# Mutational analysis of a nanobody against a YCII-related domain

The surface covered by the nanobody comprised a helix, a stretch of β-strand and nearby loops of a YCII-related domain-containing protein. Every complex described here was modelled, and every binding outcome was computed from those models rather than measured.

Target sequence: MAYFVVTFGRGPRWSPDCPRRARDGWDEHAAFMDGLVRRGVVLLGGPLGDDVDEGPALVLVAADDAQAAASAFRGDPWHGTVLVTERVTRWTLWLGEPPAPA

Starting nanobody: QVQLVESGGALVQPGGSLRLSCAASGFDVDLFRTRWYRQAPGKEREWVAGMAAGSDLTSYEDSVKGRFTISRDDARNTVYLQMNSLKPEDTAVYYCNVLLDGDYWGQGTQVTVSS

Folding the sequences together gives this model.
């Protein structure tokens, strides 16, 4: 088990000047991500930067490897459409403690 | 084990076409950003084309736009570069790259565009 920082950027169906929670499929996306949180796969997540509606998103994933971390999002209706995976980075935690799984 | 194996490089006349292949193993090509780079003799390796994870979103270096097309076959776990209207300036070793938890590279395939 390791920790991965997964960042998401704008996908091909991203529309400008739309509140993040008003985009098509938000309810299904949120339900999918809540499921990952309940299963202990996603530990933290949210938009980066001051513009929560337009900025990139980051999640902290508990997985065995980068393949597993990336594949966790395949069932999300936003994956590959509204959002794309920009980077999957192994994070070796030297300071603090990761959130406990729910 | 992450591996990338490029193939399809050849000697071709100006105006010709080639399709390069990058067979991937140890990961699924649709899950990560994939890219093509090239390196001409005496020059630094330069980015040519890229494809986003999980989508058909693509990007190209200006000098190849409209001539080169990156694509992906998820069932074969392979990334392609279709190169049309080839010019002598396209002569280089072409490298496949994937961005997992870092950059992984193939061995390269030689493309030579000459009369």
């Amino acid at each position: 088990m390791a920790y991965f920082v997964v960042t998401f950027g704008r996908g091909p169906r991203w529309s400008p000047d739309c509140p993040r929670r008003a985009r098509d499929g938000w309810d299904e996306h949120a339900a999918f991500m809540d499921g990952l949180v309940r299963r202990g796969v996603v530990l933290l997540g949210g938009p980066l930067g001051d513009d929560v509606d337009e900025g990139p998103a980051l999640v902290l994933v508990a997985a065995d490897d980068a393949q597993a971390a990336a594949s966790a999002f395949r069932g999300d209706p936003w994956h590959g459409t509204v959002l794309v995976t920009e980077r999957v980075t192994r994070w070796t935690l030297w300071l603090g403690e990761p959130p406990a799984p729910a | 084990q992450v591996q990338l194996v490029e193939s399809g490089g050849a000697l071709v006349q100006p105006g010709g076409s080639l399709r390069l292949s990058c067979a991937a193993s140890g990961f699924d090509v649709d899950l990560f950003r994939t890219r093509w780079y090239r390196q001409a003799p005496g020059k630094e390796r330069e980015w040519v084309a890229g494809m986003a994870a999980g989508s058909d979103l693509t990007s190209y270096e200006d000098s190849v736009k409209g001539r080169f097309t990156i694509s992906r076959d998820d069932a074969r776990n392979t990334v392609y570069l279709q190169m049309n209207s080839l010019k002598p300036e396209d002569t280089a070793v072409y490298y496949c790259n994937v961005l997992l938890d870092g950059d992984y590279w193939g061995q390269g395939t030689q493309v030579t565009v000459s009369s």

Residues are numbered sequentially along each chain, without an antibody numbering scheme. Each trial mutated the best design so far, termed the reference, and was compared with it.

## F32Y/A52F/S55M

In the starting binder, Phe32 of CDR1 lay against the target's Ala66, Gln67, Ala70 and Val88. In CDR2, Ala52 met target Val84, and Ser55 met Pro12 and Gly80. Applied to this binder, F32Y/A52F/S55M was predicted to be highly detrimental to binding. No reliable pose emerged. All three side chains grew, so crowding may have been responsible.

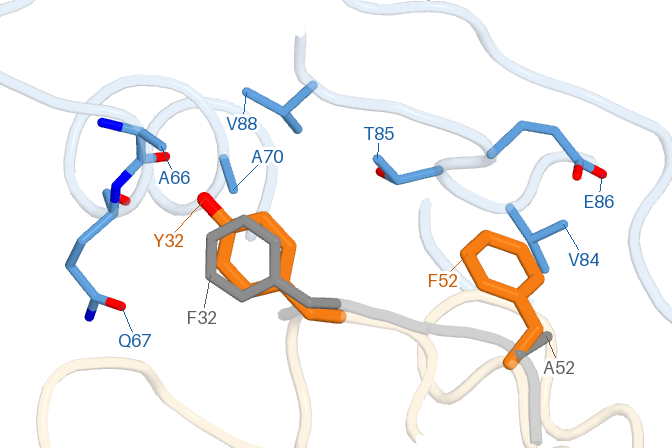
F32Y and A52F, laid onto the earlier pose near target Ala70, Val84 and Val88, with old side chains gray, new ones orange and target residues blue. Dashes in these pictures mark polar contacts in a single prediction; the description keeps to bonds found in a majority of the models.

## V29I/R33P/A53G

Binder Val29 had no consistent target contact, Arg33 formed a salt bridge with target Glu86, and Ala53 rested on Thr85. V29I/R33P/A53G could be called neutral for predicted binding and was not retained. Ile29 stayed uninvolved, Pro33 packed against Glu86, and Gly53 hydrogen-bonded to Thr85 through both backbones. These contacts may have offset the lost salt bridge.

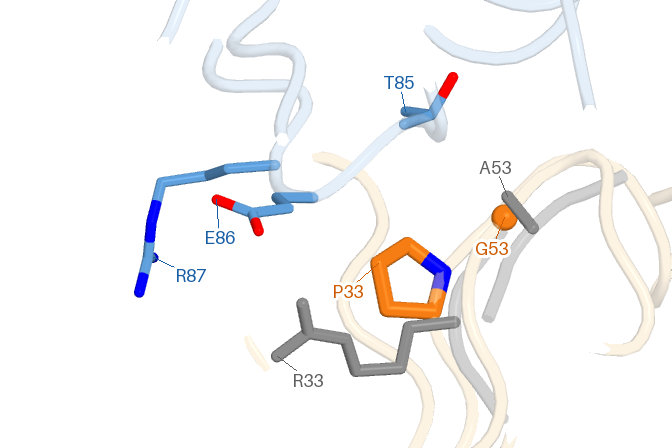
A53G and R33P beside target Thr85, Glu86 and Arg87.

## D56S/L100E

Binder Asp56 made no steady contact, while Leu100 in CDR3 grazed target Val88. When D56S/L100E was made, predicted binding went down, and the binder's placement became uncertain. A carboxylate may have been poorly suited to the nonpolar surroundings of Val88.

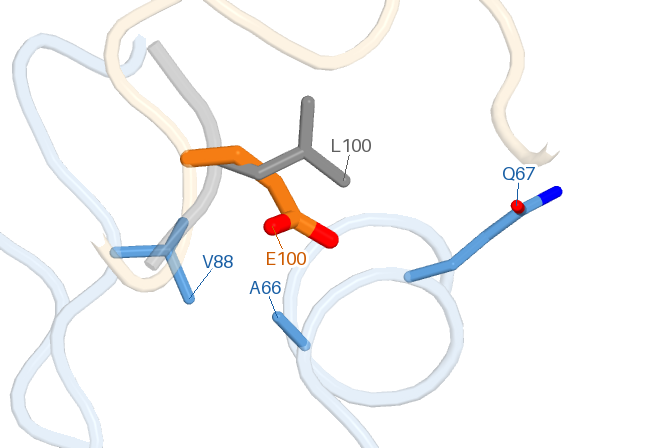
L100E near target Ala66, Gln67 and Val88.

## D30Y/L31Y

Binder Asp30 paired with target Arg74, and Leu31 lay along the helix at Ala70, Ser71 and Arg74. D30Y/L31Y was predicted to be detrimental to binding. The model gave no dependable pose; either the missing charge or the bulk of two rings could have contributed.

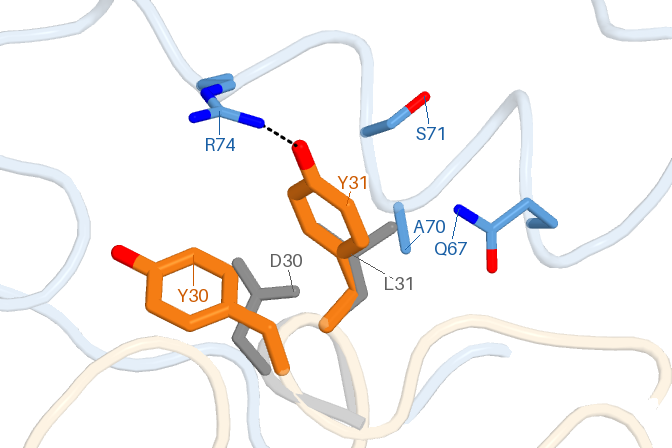
L31Y and D30Y by target Gln67, Ala70, Ser71 and Arg74.

## D28L/A52P/L100I

Binder Asp28 hydrogen-bonded to target Gln67 and formed a salt bridge with Arg74. Ala52 contacted Val84, and Leu100 only brushed Val88. D28L/A52P/L100I emerged as a winner for predicted binding and became the reference.

Leu28 gave up the salt bridge and side-chain hydrogen bond but kept its packing and backbone bond to Gln67, while Pro52 stayed on Val84. Ile100 formed a backbone-to-backbone hydrogen bond with Val88, and binder Asp101 engaged Arg87 and Thr89. Because β-branched residues favor extended backbones, isoleucine may have helped align CDR3 with the target strand.

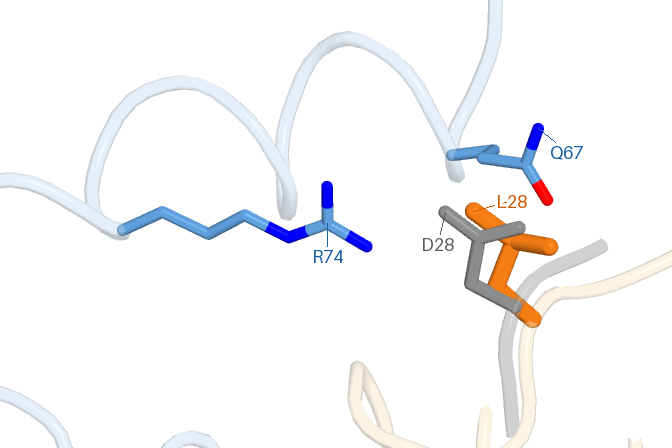
D28L beside target Gln67 and Arg74.

## R33N/P52W/A53M

Binder Arg33 paired with target Glu86, Pro52 sat on Val84, and Ala53 lightly touched Gly80, Val84 and Thr85. With R33N/P52W/A53M, predicted binding fell sharply and no credible pose remained. Since the Arg33 salt bridge had earlier been lost without net cost, added bulk in CDR2 seemed the likelier cause.

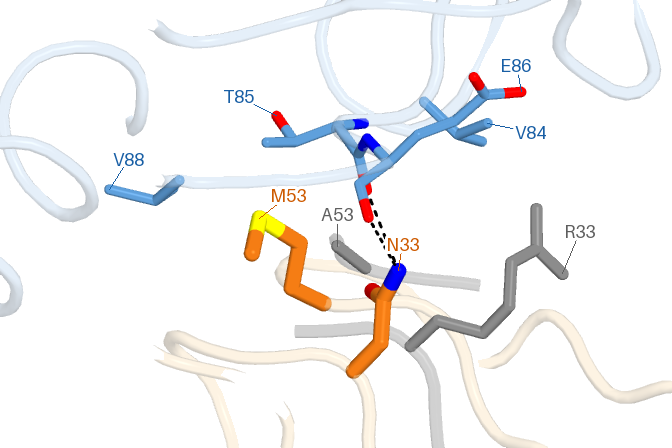
A53M and R33N near target Val84, Thr85, Glu86 and Val88.

## D30Q/S55V

Binder Asp30 bridged to target Arg74, and Ser55 hydrogen-bonded to the backbone of Gly80. D30Q/S55V was predicted to be strongly detrimental to binding. The complex could not be modelled with confidence. Glutamine lacks the charge and valine the hydroxyl, so either loss may have mattered.

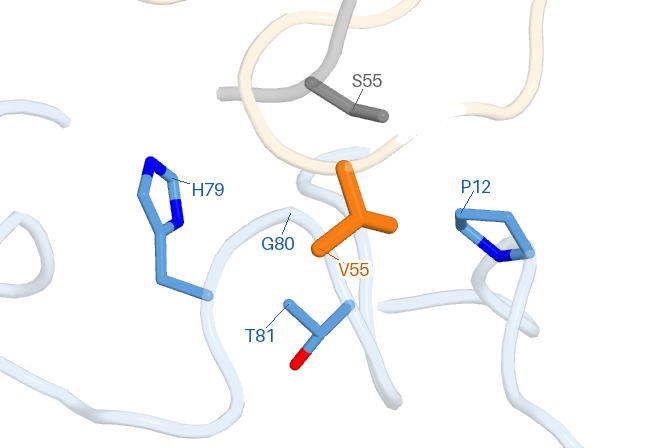
S55V, laid onto the earlier pose near target Pro12, His79, Gly80 and Thr81.

## D30G/I100Y

Here the mutated binder residues were Asp30, the partner of target Arg74, and Ile100, whose backbone bonded to Val88. D30G/I100Y ranked as a heavy loser for predicted binding, with no settled pose. Glycine removed the charge, and tyrosine may have been too large beside the strand.

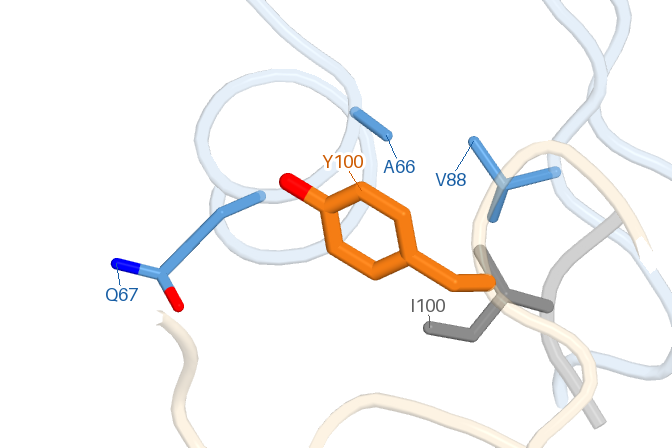
I100Y near target Ala66, Gln67 and Val88.

## F27W/L28F/I100L

Binder Phe27 skimmed target Gln67, Leu28 packed against and hydrogen-bonded to it, and Ile100 bonded to Val88. On making F27W/L28F/I100L, predicted binding declined. Without a trustworthy pose, the effect of larger CDR1 rings could not be separated from that of losing β-branching in CDR3.

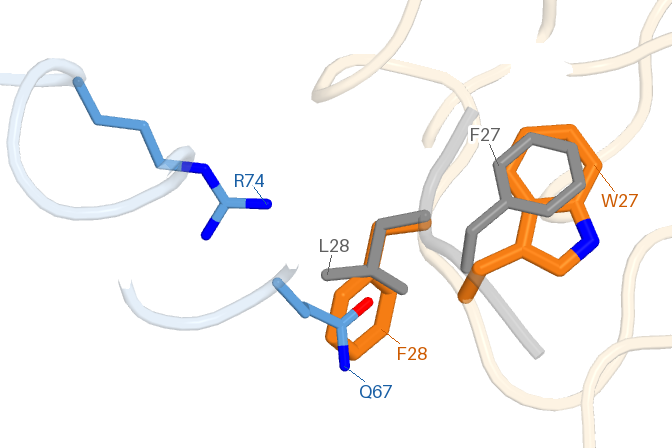
L28F and F27W by target Gln67 and Arg74.

## L28D/I100L

Binder Leu28 on target Gln67 and Ile100 on Val88 were returned to their starting identities. This reversion was predicted to be detrimental to binding. Asp28 recovered its salt bridge with Arg74, but Leu100 lost the backbone bond to Val88, and Asp101 released Arg87 and Thr89. The strand contacts appeared to be worth more than the recovered charge pair.

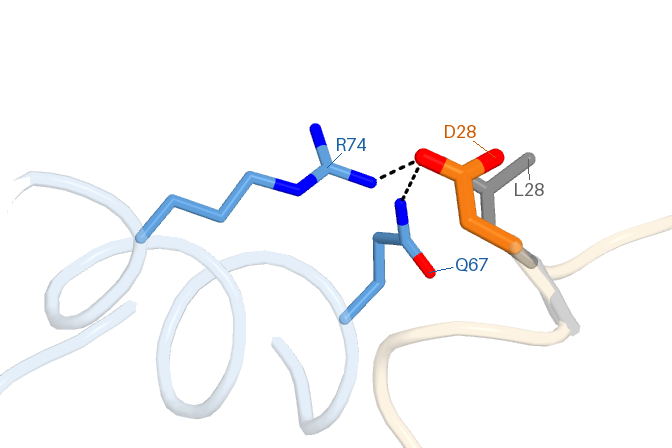
L28D beside target Gln67 and Arg74.

## D30P/L57Y

Binder Asp30 paired with target Arg74, while Leu57 of CDR2 leaned on Pro12. D30P/L57Y was a decided loser for predicted binding and yielded no reliable pose. As in every replacement of Asp30, the charge was lost, although the accompanying mutation again prevented firm attribution.

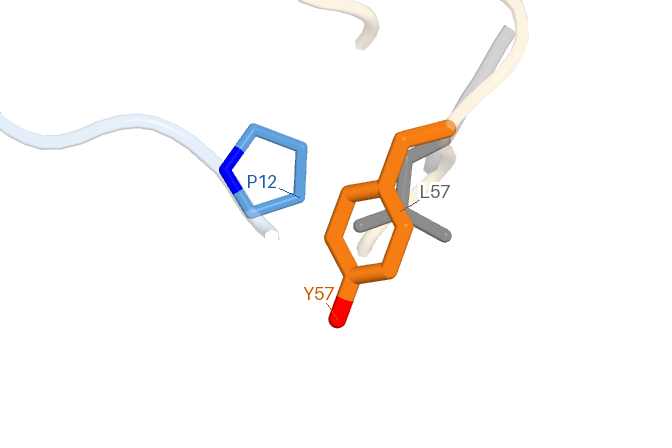
L57Y near target Pro12.

## I100L

Binder Ile100, bonded through its backbone to target Val88, was mutated alone. With leucine there, predicted binding dropped steeply and the pose became uncertain. The two residues are isomers, which pointed to side-chain shape and supported a role for β-branching. The milder loss with L28D/I100L suggested that Asp28 had partly compensated.

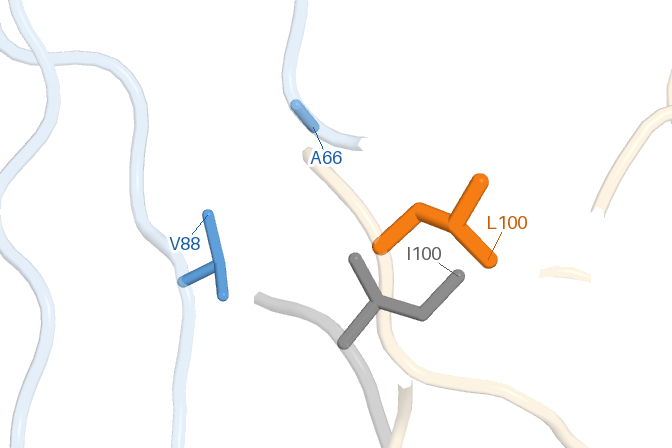
I100L near target Ala66 and Val88.

## L28I

Binder Leu28 packed against target Gln67 and hydrogen-bonded to it through the backbone. L28I was predicted to be highly detrimental to binding. No convincing pose was found. Branching next to the backbone may have distorted this part of CDR1, since both leucine and aspartate, which branch farther out, had supported the Gln67 bond.

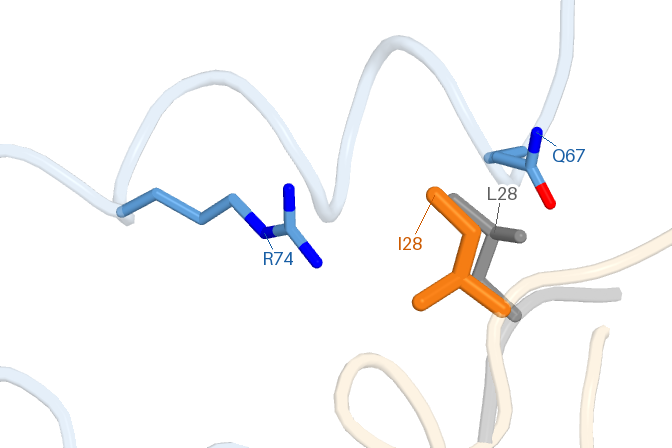
L28I by target Gln67 and Arg74.

## G54A/L57R

Binder Gly54 lay at the edge of contact with target His79 and Gly80, and Leu57 met Pro12. G54A/L57R counted as a loser for predicted binding, leaving the binder without a well-defined position. Alanine may have restricted the CDR2 turn, or the long, charged arginine may have fitted poorly at Pro12.

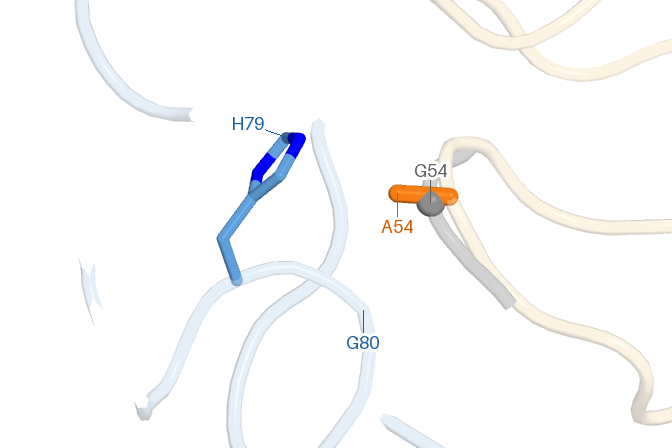
G54A near target His79 and Gly80.

## F27I/L99P

Binder Phe27 grazed target Gln67, and Leu99 of CDR3 brushed Glu86 and Arg87. When F27I/L99P was introduced, predicted binding went up, giving a new reference.

Ile27 remained peripheral. Pro99 packed on Arg87 and took over the Val88 backbone bond from Ile100. Binder Asp103 gained a salt bridge with Arg87, and Asp101 left Thr89 and bonded to the backbone of Arg90. This rearrangement may have outweighed the new proximity of binder Arg35 to the like-charged Arg87, though neither mutation was tested alone.

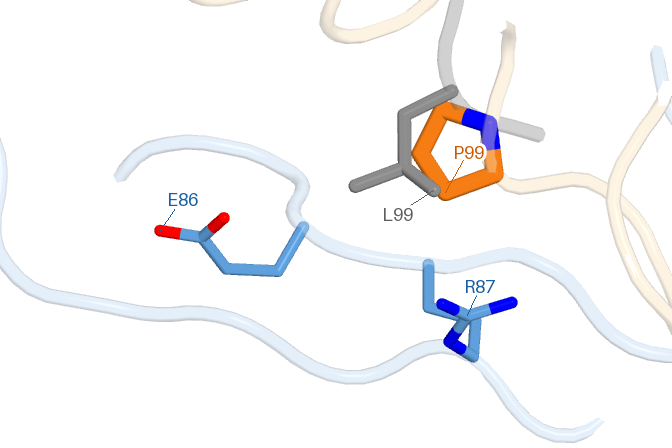
L99P beside target Glu86 and Arg87.

## G54S

Binder Gly54, in marginal contact with target His79 and Gly80, was changed alone. G54S was predicted to be detrimental to binding, even though Ser54 packed against His79 and hydrogen-bonded to it. The contacts did not explain the loss. Together with the alanine variant, it suggested that the turn needed glycine's conformational freedom.

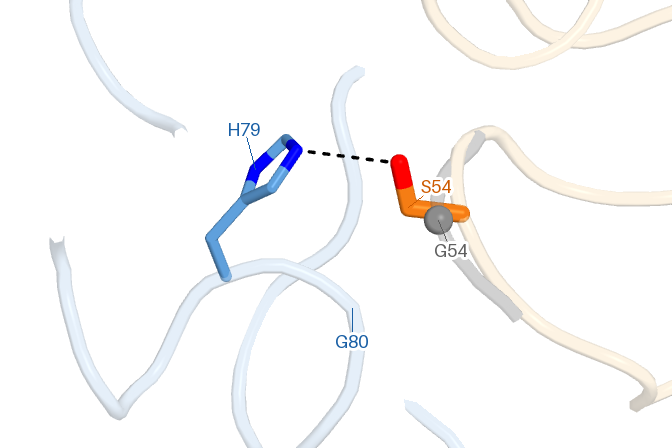
G54S beside target His79 and Gly80.

## L57S

Binder Leu57 rested on target Pro12. L57S was a winner for predicted binding and was carried forward. Ser57 still contacted Pro12, and no new interaction accounted for the gain. A small side chain may simply have fitted better, consistent with the losses in variants carrying tyrosine or arginine here.

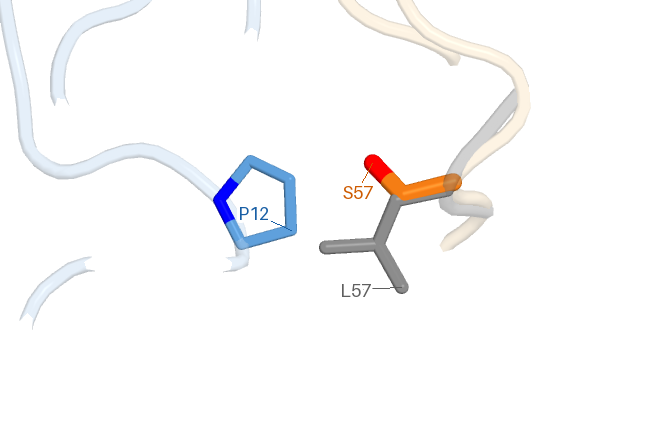
L57S beside target Pro12.

## G26S/P99I

Binder Gly26 lightly touched target Gln67, while Pro99 packed on Arg87 and bonded to Val88. With G26S/P99I, predicted binding rose, and the variant became the reference.

Ser26 stayed peripheral, and Ile99 only grazed Glu86. Ile100 regained the Val88 backbone bond, Asp101 returned to Thr89, and Ala53 settled on Thr85. The Asp103 salt bridge and the bond to Arg90 disappeared, as did the close approach of Arg35 to Arg87. Adjacent β-branched residues may have favored strand pairing, but the contribution of Ser26 was not isolated.

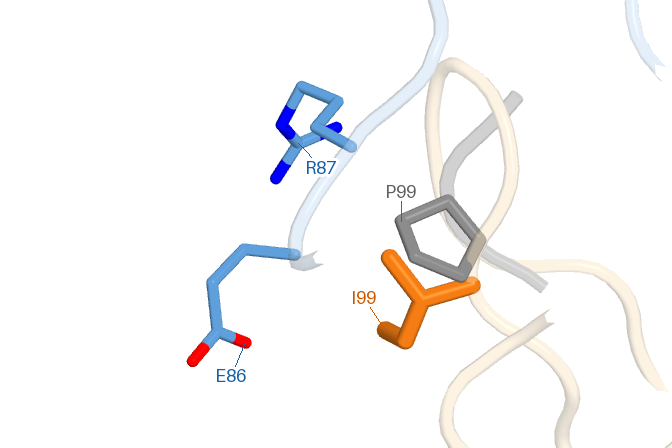
P99I beside target Glu86 and Arg87.

## The resulting design

The best design overall carried G26S/F27I/D28L/A52P/L57S/L99I/L100I relative to the start. Its predicted binding was far better, and its interface was modelled with moderate confidence.

Final nanobody: QVQLVESGGALVQPGGSLRLSCAASSILVDLFRTRWYRQAPGKEREWVAGMPAGSDSTSYEDSVKGRFTISRDDARNTVYLQMNSLKPEDTAVYYCNVIIDGDYWGQGTQVTVSS

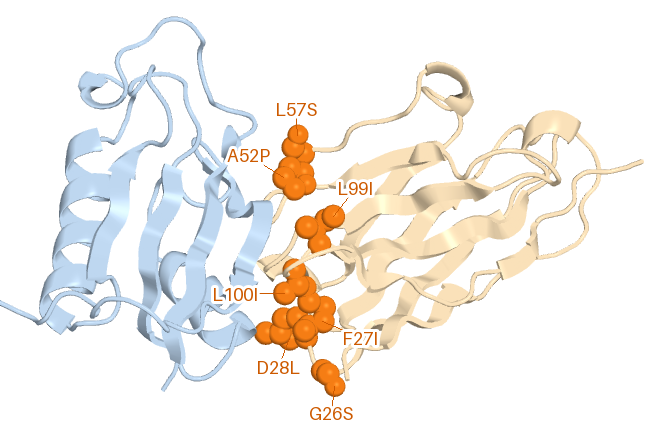
The whole final complex, with the target pale blue, the binder pale orange and side chains differing from the start as orange spheres.

## What the target favored

Along the target strand, the predictions favored backbone pairing with Val88, supported by isoleucine at binder position 100 and by Asp101 against Arg87 and Thr89. Binder Arg33 paired with Glu86 but appeared replaceable. On the helix, they favored leucine at binder position 28 against Gln67, with hydrophobic Leu31 and Phe32 around Ala70. An acidic residue at position 30 facing Arg74 also seemed preferable, although it was never mutated alone.

Against Pro12, Gly80, Val84 and Thr85, the predictions favored a compact CDR2 with Pro52, Ala53, Gly54, a hydrogen-bonding Ser55 and Ser57. They argued most directly against leucine at position 100, isoleucine at 28 and serine at 54, and, on evidence from combined mutations, against bulkier side chains in CDR1 and CDR2.